Engineer: The target is a histidine phosphatase family protein from Betaproteobacteria: MNKTDPIMVTMLRHGAVDGRAHIFRGTLDEPLSEQGMQQMWQSVARCSTASFDTVATSPLKRCREFASVFAAQQCLPLQVLPSFGELAFGDWEGLTPDEASTRHPVEYRAFSSSHGEHAPPNGETLAQFRKRVARGWHQWLVQEAGINRLLITHAGVMRALLIELFGYTPAQAFQIALPEAACLRISLLQGLPPFLLSIN

The starting nanobody, numbered sequentially along its chain, is: EVQLVESGGGLVQPGGSLTLSCAASGFTFSEYIMAWYRQAPGKKRELVAFIKPDGLKFYMDSVKGRFTISRDNAKNSVYLQMNSLRAEDTAVYYCAAIHDDYGLTSWGQGTLVTVSS

Structure prediction before any mutation:
């Protein structure tokens, strides 16, 4: 491990899935669409200027399907890391916000107003989510997995990391657009604050 | 335990056609993404096309409209029909079996395709 070299992490949000738009998707395991696959290939090509040492992925198909084909192409080790799965929305999975608010109005208001203190029914609180993402991140960073790393994940995980690593408030993290196949790149050097290198 | 055997490569003139085949054994073929990759001399291996267990196909832009991937789960085989071949298609073509949980399971030995005018 070269302690003087920064670890460079590229985070790629999954592309479009085949399925209903604008729902709480969470742990629903819908596959990546053909369009979504194309989006991700285009984005990683645009975003990546150097060879990666490793690929890590959310366990969900919409991330894992791209990650496996990309890692094979690049002859890279692949890790499936459950810590980087999307927030579990429980009973709201498959529902739009309007449907969730209609079916579970008290719980929806509690979730919306509580900034992580209340979970969707049978789901994760935002606090539980951030904690598991942060724990998985620290565990992954200490691994001897090279210095140029690709993580295939979800918008929620990317926002959680902005909050945990850069001190963004949740409100500030949600002011950053993370469309399908969005790419964030960060630099991590021991002893220094992390740097956000790019948002694409 | 996993075996992938490519065949069908050869010498062909620009504009010509070839069909590559890959026979698979040692795993539950119907559960795997099957893919074709290629490696031209002095270049990195690149994805050409893949086909998911449910039959959904994906092609890189460089081959879209010219190449067709297909699979026959009963014969544990994947095929690449290559039409309108160009000099830039010259490469060793590799079959790969990819599981979405385990990643790459195996490469074949490769089959050489040479497009020469």
């Amino acid at each position: 491990m070269n302690k003087t070299d920064p670890i460079m992490v590229t985070m790629l949000r999954h592309g479009a899935v085949d399925g209903r738009a604008h729902i709480f998707r969470g742990t629903l395991d819908e596959p990546l669409s053909e369009q979504g696959m194309q989006q991700m290939w285009q984005s990683v090509a645009r975003c990546s200027t150097a060879s990666f040492d490793t690929v890590a992925t959310s366990p969900l198909k919409r991330c894992r399907e791209f990650a496996s084909v990309f890692a094979a192409q690049q002859c890279l080790p692949l890790q499936v890391l459950p810590s980087f799965g999307e927030l579990a929305f429980g009973d709201w999975e498959g529902l739009t916000p309007d449907e969730a608010s209609t079916r579970h109005p008290v719980e929806y208001r509690a979730f919306s107003s509580s900034h992580g203190e209340h979970a969707p029914p049978n789901g994760e609180t935002l606090a539980q989510f951030r904690k598991r993402v942060a724990r998985g991140w620290h565990q992954w960073l200490v691994q001897e997995a090279g210095i140029n790393r690709l993580l295939i994940t979800h918008a929620g995980v990317m926002r959680a990391l902005l909050i945990e690593l850069f001190g963004y408030t949740p409100a500030q993290a949600f002011q950053i657009a993370l469309p399908e196949a969005a790419c964030l790149r960060i630099s991590l050097l021991q002893g220094l604050p992390p740097f956000l290198l790019s948002i694409n | 335990e996993v075996q992938l055997v490519e065949s069908g490569g050869g010498l062909v003139q620009p504009g010509g056609s070839l069909t590559l085949s890959c026979a698979a054994s040692g795993f539950t073929f119907s559960e795997y993404i099957m893919a074709w990759y290629r490696q031209a001399p002095g270049k990195k291996r690149e994805l050409v096309a893949f086909i998911k267990p449910d039959g959904l196909k994906f092609y890189m832009d460089s081959v879209k409209g010219r190449f067709t991937i297909s699979r026959d789960n009963a014969k544990n085989s994947v095929y690449l029909q290559m039409n309108s071949l160009r000099a830039e298609d010259t490469a060793v073509y590799y079959c790969a079996a990819i599981h979405d949980d385990y990643g790459l399971t195996s490469w074949g030995q490769g089959t050489l395709v040479t497009v020469s005018s």

Analyst: All structures and binding effects discussed here come from computed models of the complex, not from measurements.

Engineer: What does p.Ile98Met, in the binder's CDR3, do in the first round?

Analyst: Predicted binding is weaker, so the starting design remains the incumbent, the best so far and the base for the next substitution. Ile98 rests against Ser68, Val69 and Ala72 on a target helix. Methionine is also hydrophobic, but it is longer and more flexible, and may fit that surface less snugly. The variant has no reliable placement on the target, so its contacts are unknown.

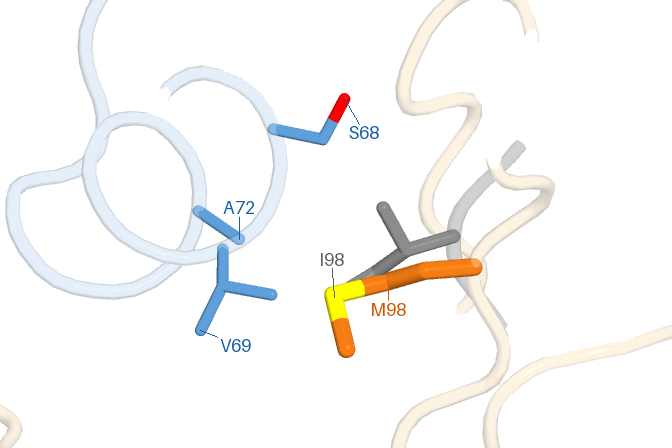
The binder's p.Ile98Met, with the old side chain in gray, the new one in orange, and target Ser68, Val69 and Ala72 in blue. Each close-up shows one of several predicted models, with close polar atoms joined by dashes; the text follows the consensus of the predictions, so the two can differ.

Engineer: How about p.Asp101Glu, further along CDR3?

Analyst: That is a large predicted gain, and the variant becomes the incumbent. Asp101 forms a salt bridge with target Arg64, whereas the longer glutamate only grazes Arg64 and Val80. Elsewhere, binder Leu47 gains a backbone hydrogen bond to target Gln73, while binder Ile98 loses target Ser68 and Ala72, and binder Leu104 also leaves Ala72. The nanobody may be settling differently, but the local contacts do not explain so large an effect.

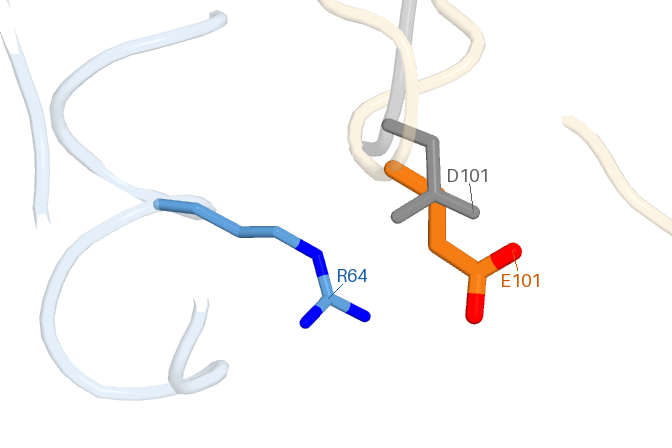
The p.Asp101Glu substitution beside target Arg64.

Engineer: With Glu101 in place, what comes of p.Lys57Pro/p.Tyr102Arg, in CDR2 and CDR3?

Analyst: Computed binding goes down, and neither substitution is kept. Neither position touches the target consistently, before or after. Binder Ile33 gains contact with target Val69, and binder Ile98 regains target Ser68 and Ala72, while binder Trp107 loses Ala72. These shifts offer no clear cause, and this round cannot separate the two changes.

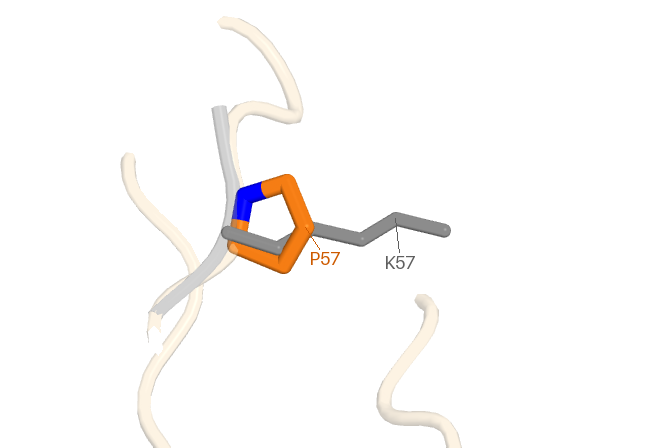
The p.Lys57Pro substitution, with no target residue near enough to draw.

Engineer: And p.Phe58Pro, in CDR2?

Analyst: The variant is far less likely to bind, by the model. Phe58 lies against Met37, Gln38 and Trp41 on a target helix, where methionine and tryptophan make good partners for an aromatic ring. With proline, no dependable arrangement of the complex emerges. Losing the aromatic surface probably matters, and proline may also distort the binder's backbone.

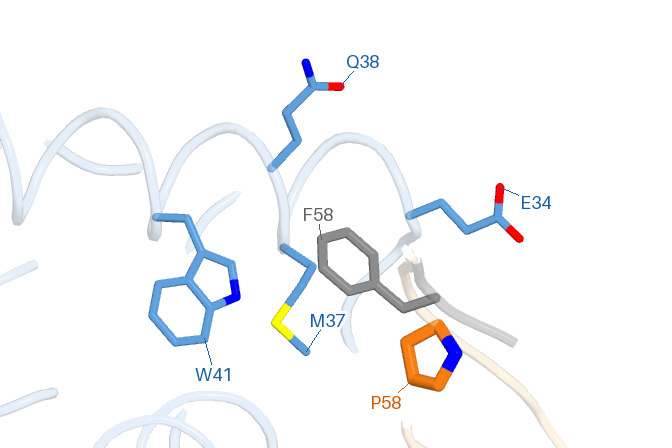
The p.Phe58Pro substitution with target Glu34, Met37, Gln38 and Trp41.

Engineer: What happens with p.Gly103Trp, in CDR3?

Analyst: It brings a large predicted loss. Gly103 only skims Leu78 and Val80 on a target strand. Tryptophan presses against both and against target Arg64, and binder Arg45 gains a hydrogen bond to the backbone of target Ala72. The added contact does not pay off, perhaps because the loop needs glycine's small size or its freedom to bend.

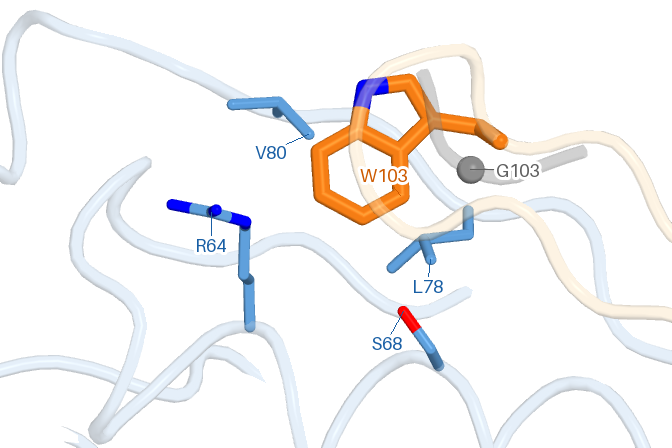
The p.Gly103Trp substitution with target Arg64, Ser68, Leu78 and Val80.

Engineer: How does p.Phe58Leu/p.Asp100Ser fare?

Analyst: Predicted binding is much weaker, and the variant cannot be placed with any certainty. Leucine offers less surface than phenylalanine to target Met37, Gln38 and Trp41. In CDR3, Asp100 leans on target Arg64 and forms a salt bridge with it, although it also sits near the like charge of target Glu65. Serine would remove the attraction along with that repulsion. Either substitution could be responsible, or both.

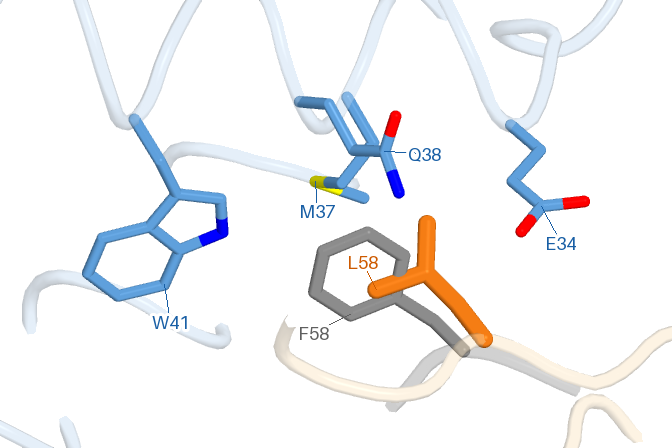
The p.Phe58Leu substitution with target Glu34, Met37, Gln38 and Trp41.

Engineer: What about p.Tyr102Arg by itself?

Analyst: It is computed to be unfavorable, so the incumbent stands. Neither tyrosine nor arginine holds a lasting contact with the target. Binder Ile98 regains target Ser68 and Ala72, and binder Leu104 regains Ala72, which does not explain a loss. The result does show that this substitution can lower predicted binding without Pro57.

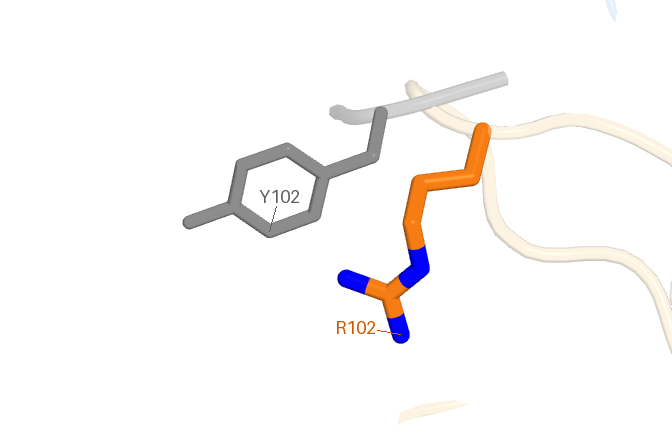
The p.Tyr102Arg substitution, with no target residue within drawing range.

Engineer: What is the result for p.Phe58Gly/p.Asp100Arg?

Analyst: Computed binding goes down sharply, leaving no trustworthy structure to read. Glycine removes the whole side chain that covers target Met37, Gln38 and Trp41. Arginine replaces the acidic partner of target Arg64 with another positive charge. It could in principle pair with target Glu65, but nothing here supports that. Both changes are plausible liabilities, and their shares are unknown.

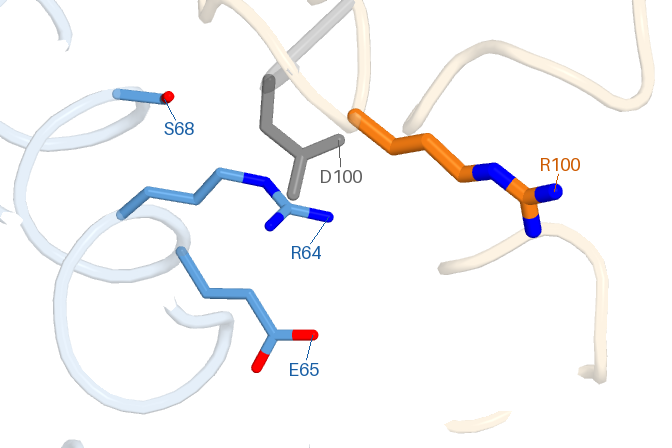
The p.Asp100Arg substitution, with the variant overlaid on the earlier design's pose, near target Arg64, Glu65 and Ser68.

Engineer: And p.His99Asn, in CDR3?

Analyst: Predicted binding is stronger, so Asn99 joins Glu101 in the incumbent. Neither histidine nor asparagine engages the target steadily. What appears is a hydrogen bond from Arg45 in the binder's framework to the backbone of target Ala72. An indirect effect on the loop's shape is possible, but that bond also appears with p.Gly103Trp, so it is no guarantee of a gain.

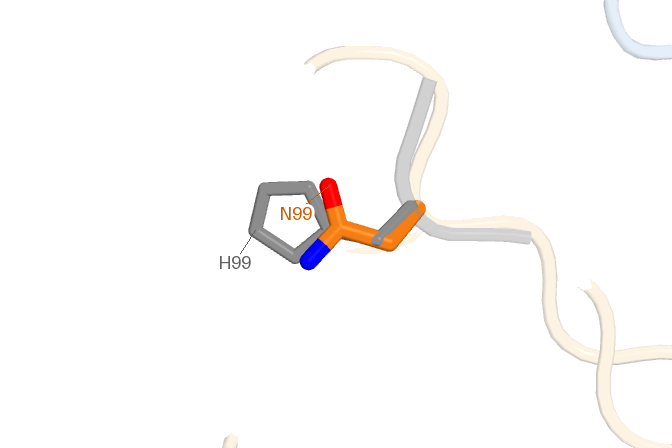
The p.His99Asn substitution, with no target residue close enough to show.

Engineer: On that background, what does p.Ile98Tyr do?

Analyst: It is computed to be strongly unfavorable. In the incumbent, Ile98 sits against target Val69, and with tyrosine the model finds no convincing way to seat the binder. Taken with the methionine result, this suggests that the position suits a compact, branched hydrophobic side chain better than a longer or bulkier one.

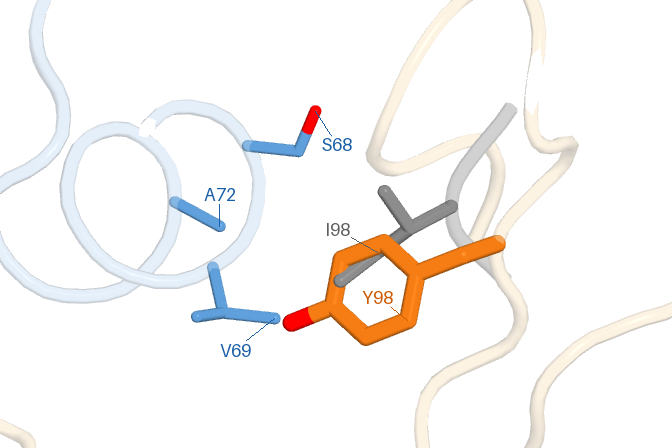
The p.Ile98Tyr substitution with target Ser68, Val69 and Ala72.

Engineer: How does p.Lys52Arg, in CDR2, compare?

Analyst: Computed binding is essentially unchanged, and the incumbent keeps lysine. Both residues form a salt bridge with target Glu65. Arginine gives up lysine's close packing there, but reaches target Pro31 and hydrogen bonds to the backbone of target Leu32. Binder Leu47 also picks up target Val69, and binder Asp61 hydrogen bonds to target Gln38. The charge pairing is preserved, and the extra contacts bring no clear net benefit.

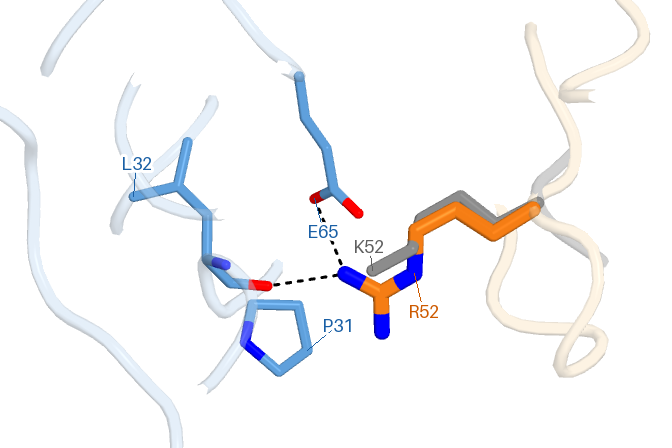
The p.Lys52Arg substitution with target Pro31, Leu32 and Glu65.

Engineer: What about p.Lys52Asn/p.Tyr102Arg?

Analyst: The pair gives a predicted gain, and both enter the incumbent. Asn52 stays against target Glu65, replacing the salt bridge with a hydrogen bond. Binder Asp54 gains a salt bridge with target Lys61, while binder Ile33 and Leu47 meet target Glu65 and Val69, respectively. Position 102 only brushes target Val80 with either residue. The shorter asparagine may let CDR2 settle closer, but neither substitution is isolated on this background, and the earlier loss with Arg102 alone precedes Asn99.

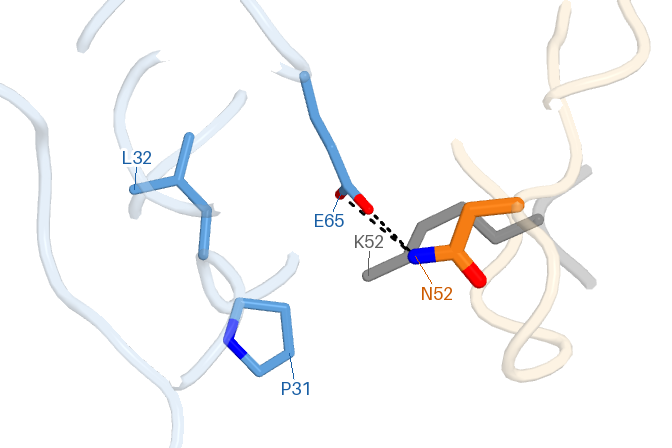
The p.Lys52Asn substitution with target Pro31, Leu32 and Glu65.

Engineer: What follows from p.Thr105Val, near the end of CDR3?

Analyst: Predicted binding is far weaker. Thr105 touches target Ala72, and valine does not maintain that contact. The two side chains are similar in size and shape, with a methyl group replacing the hydroxyl. That hydroxyl may help hold the loop in position, although no hydrogen bond from it to the target is seen.

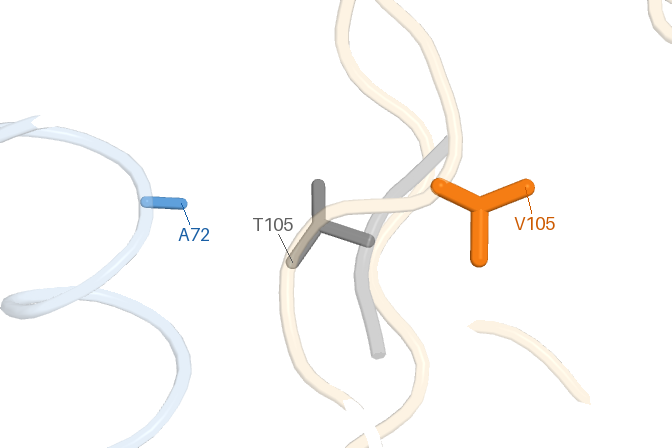
The p.Thr105Val substitution beside target Ala72.

Engineer: And p.Leu56Thr/p.Phe58Tyr, both in CDR2?

Analyst: Together they produce a large predicted loss. Leu56 lightly touches target Leu32 and Glu34, while threonine has no stable contact. Tyr58 retains target Met37, Gln38 and Trp41 and adds Glu34. However, binder Ile33 and Asn52 lose their packing against target Glu65, and the bridge from binder Asp54 to target Lys61 disappears. CDR2 may have shifted, but the effect cannot be assigned to one substitution.

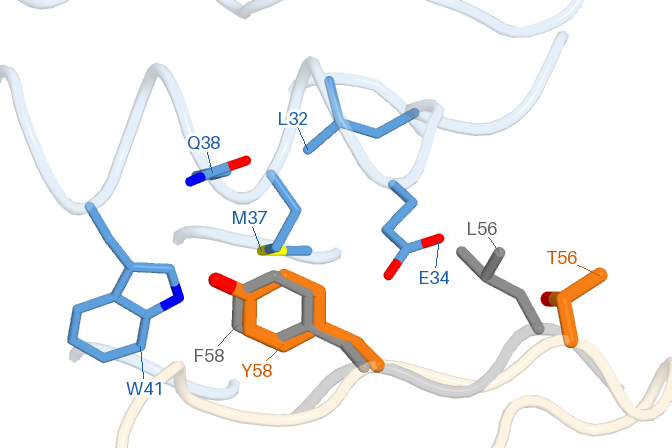
The p.Leu56Thr/p.Phe58Tyr pair with target Leu32, Glu34, Met37, Gln38 and Trp41.

Engineer: How does p.Asn52Leu turn out?

Analyst: By the model, this variant is much less likely to bind. Leucine still lies against target Glu65 but cannot hydrogen bond to it. The binder also loses the Asp54 salt bridge to target Lys61 and the Leu47 backbone bond to target Gln73. Lysine, arginine and asparagine all offer Glu65 a polar partner, so covering its carboxylate with hydrocarbon is a likely cost.

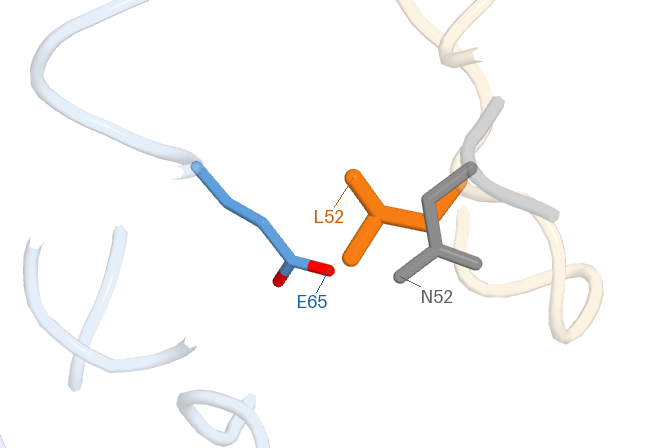
The p.Asn52Leu substitution beside target Glu65.

Engineer: What does p.Phe58Met do?

Analyst: Computed binding goes down, and phenylalanine stays. Methionine keeps the contacts with target Met37 and Gln38 but loses Trp41. Because this is a lone substitution, it suggests that hydrophobic character is not enough here, and that a broad ring reaching the tryptophan is part of what phenylalanine contributes.

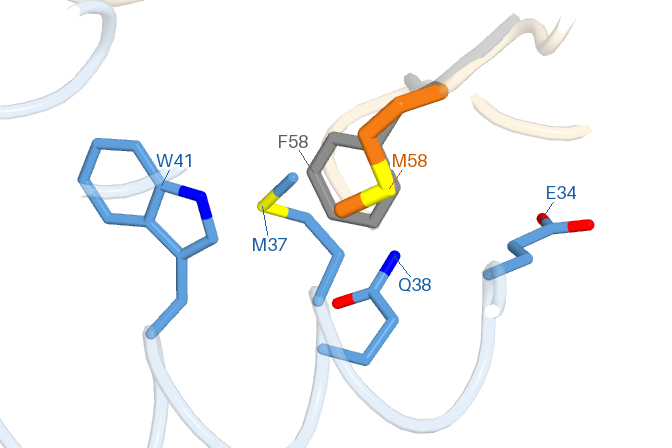
The p.Phe58Met substitution with target Glu34, Met37, Gln38 and Trp41.

Engineer: And p.Phe50Trp/p.Glu101Leu, in CDR2 and CDR3?

Analyst: The combination is computed to be unfavorable. Trp50 keeps phenylalanine's contacts with target Met37 and Val69 and extends to Glu65. Leu101 lies against target Arg64, which glutamate only grazes. Binder Leu56 gains target Pro31, and binder Phe58 trades target Gln38 for Glu34. Both new side chains bring nonpolar bulk to charged residues, which may be costly, but their effects are not separated.

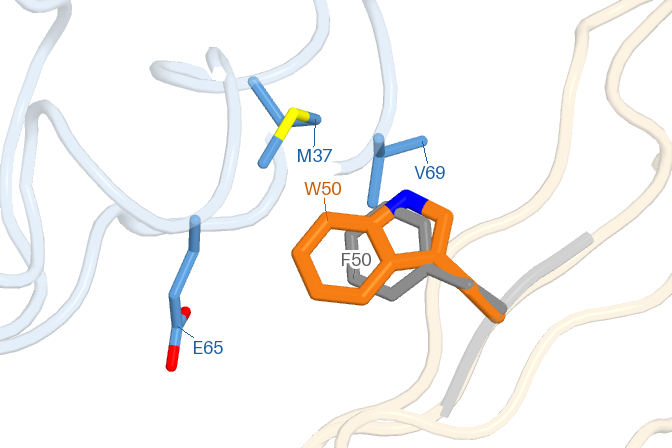
The p.Phe50Trp substitution with target Met37, Glu65 and Val69.

Engineer: What comes of p.Asn52Leu/p.Glu101Asp?

Analyst: It is a large predicted loss, and the incumbent holds. Asp101 restores the salt bridge with target Arg64, and binder Ile98 regains target Ser68. Leu52 again gives up the hydrogen bond to target Glu65, and the binder's links from Asp54 to target Lys61 and from Leu47 to target Gln73 again vanish. Leu52 alone already causes a large computed drop, and the restored bridge does not rescue it.

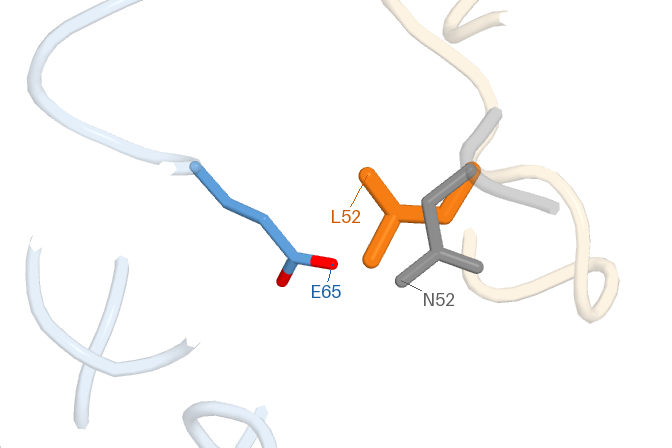
The p.Asn52Leu substitution from this pair, beside target Glu65.

Engineer: Which design ranks highest overall?

Analyst: The one carrying p.Lys52Asn/p.His99Asn/p.Asp101Glu/p.Tyr102Arg. Its predicted binding is far stronger than the starting design's, and its modelled interface is well defined. Its sequence is: EVQLVESGGGLVQPGGSLTLSCAASGFTFSEYIMAWYRQAPGKKRELVAFINPDGLKFYMDSVKGRFTISRDNAKNSVYLQMNSLRAEDTAVYYCAAINDERGLTSWGQGTLVTVSS

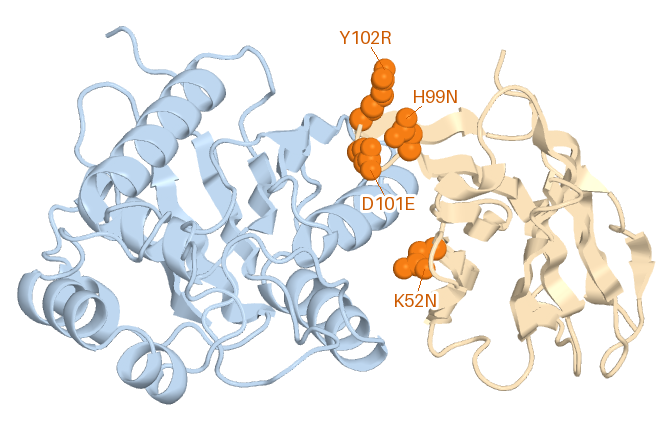
The whole final complex, with the target in pale blue, the binder in pale orange, and side chains that differ from the start as orange spheres.

Engineer: What does this target want from a binder?

Analyst: The predictions favor a hydrophobic center over the target's helices. Binder Phe58 covers target Met37, Gln38 and Trp41, binder Phe50 spans target Met37 and Val69, and the binder's compact Ile98 also meets Val69. The framework contributes Tyr37, Leu47, Met60 and Trp107 around target Trp41, Val69, Ala72 and Gln73, although no round varies them.

Around that center, the predictions favor polar partners for the target's charges: a hydrogen bond donor such as Asn52 for target Glu65, Asp54 for target Lys61, and Asp100 for target Arg64, though the individual worth of those aspartates is not isolated. In CDR3 they prefer Asn99, Glu101, Gly103 and Thr105, which touch the target modestly or not at all and may act through the loop's shape.

They disfavor longer or bulkier side chains at binder position 98, tryptophan at 103, leucine at 52, valine at 105 and removal of the aromatic ring at 58. Extra contacts alone are a poor guide, since several variants add them while predicted binding stays level or falls.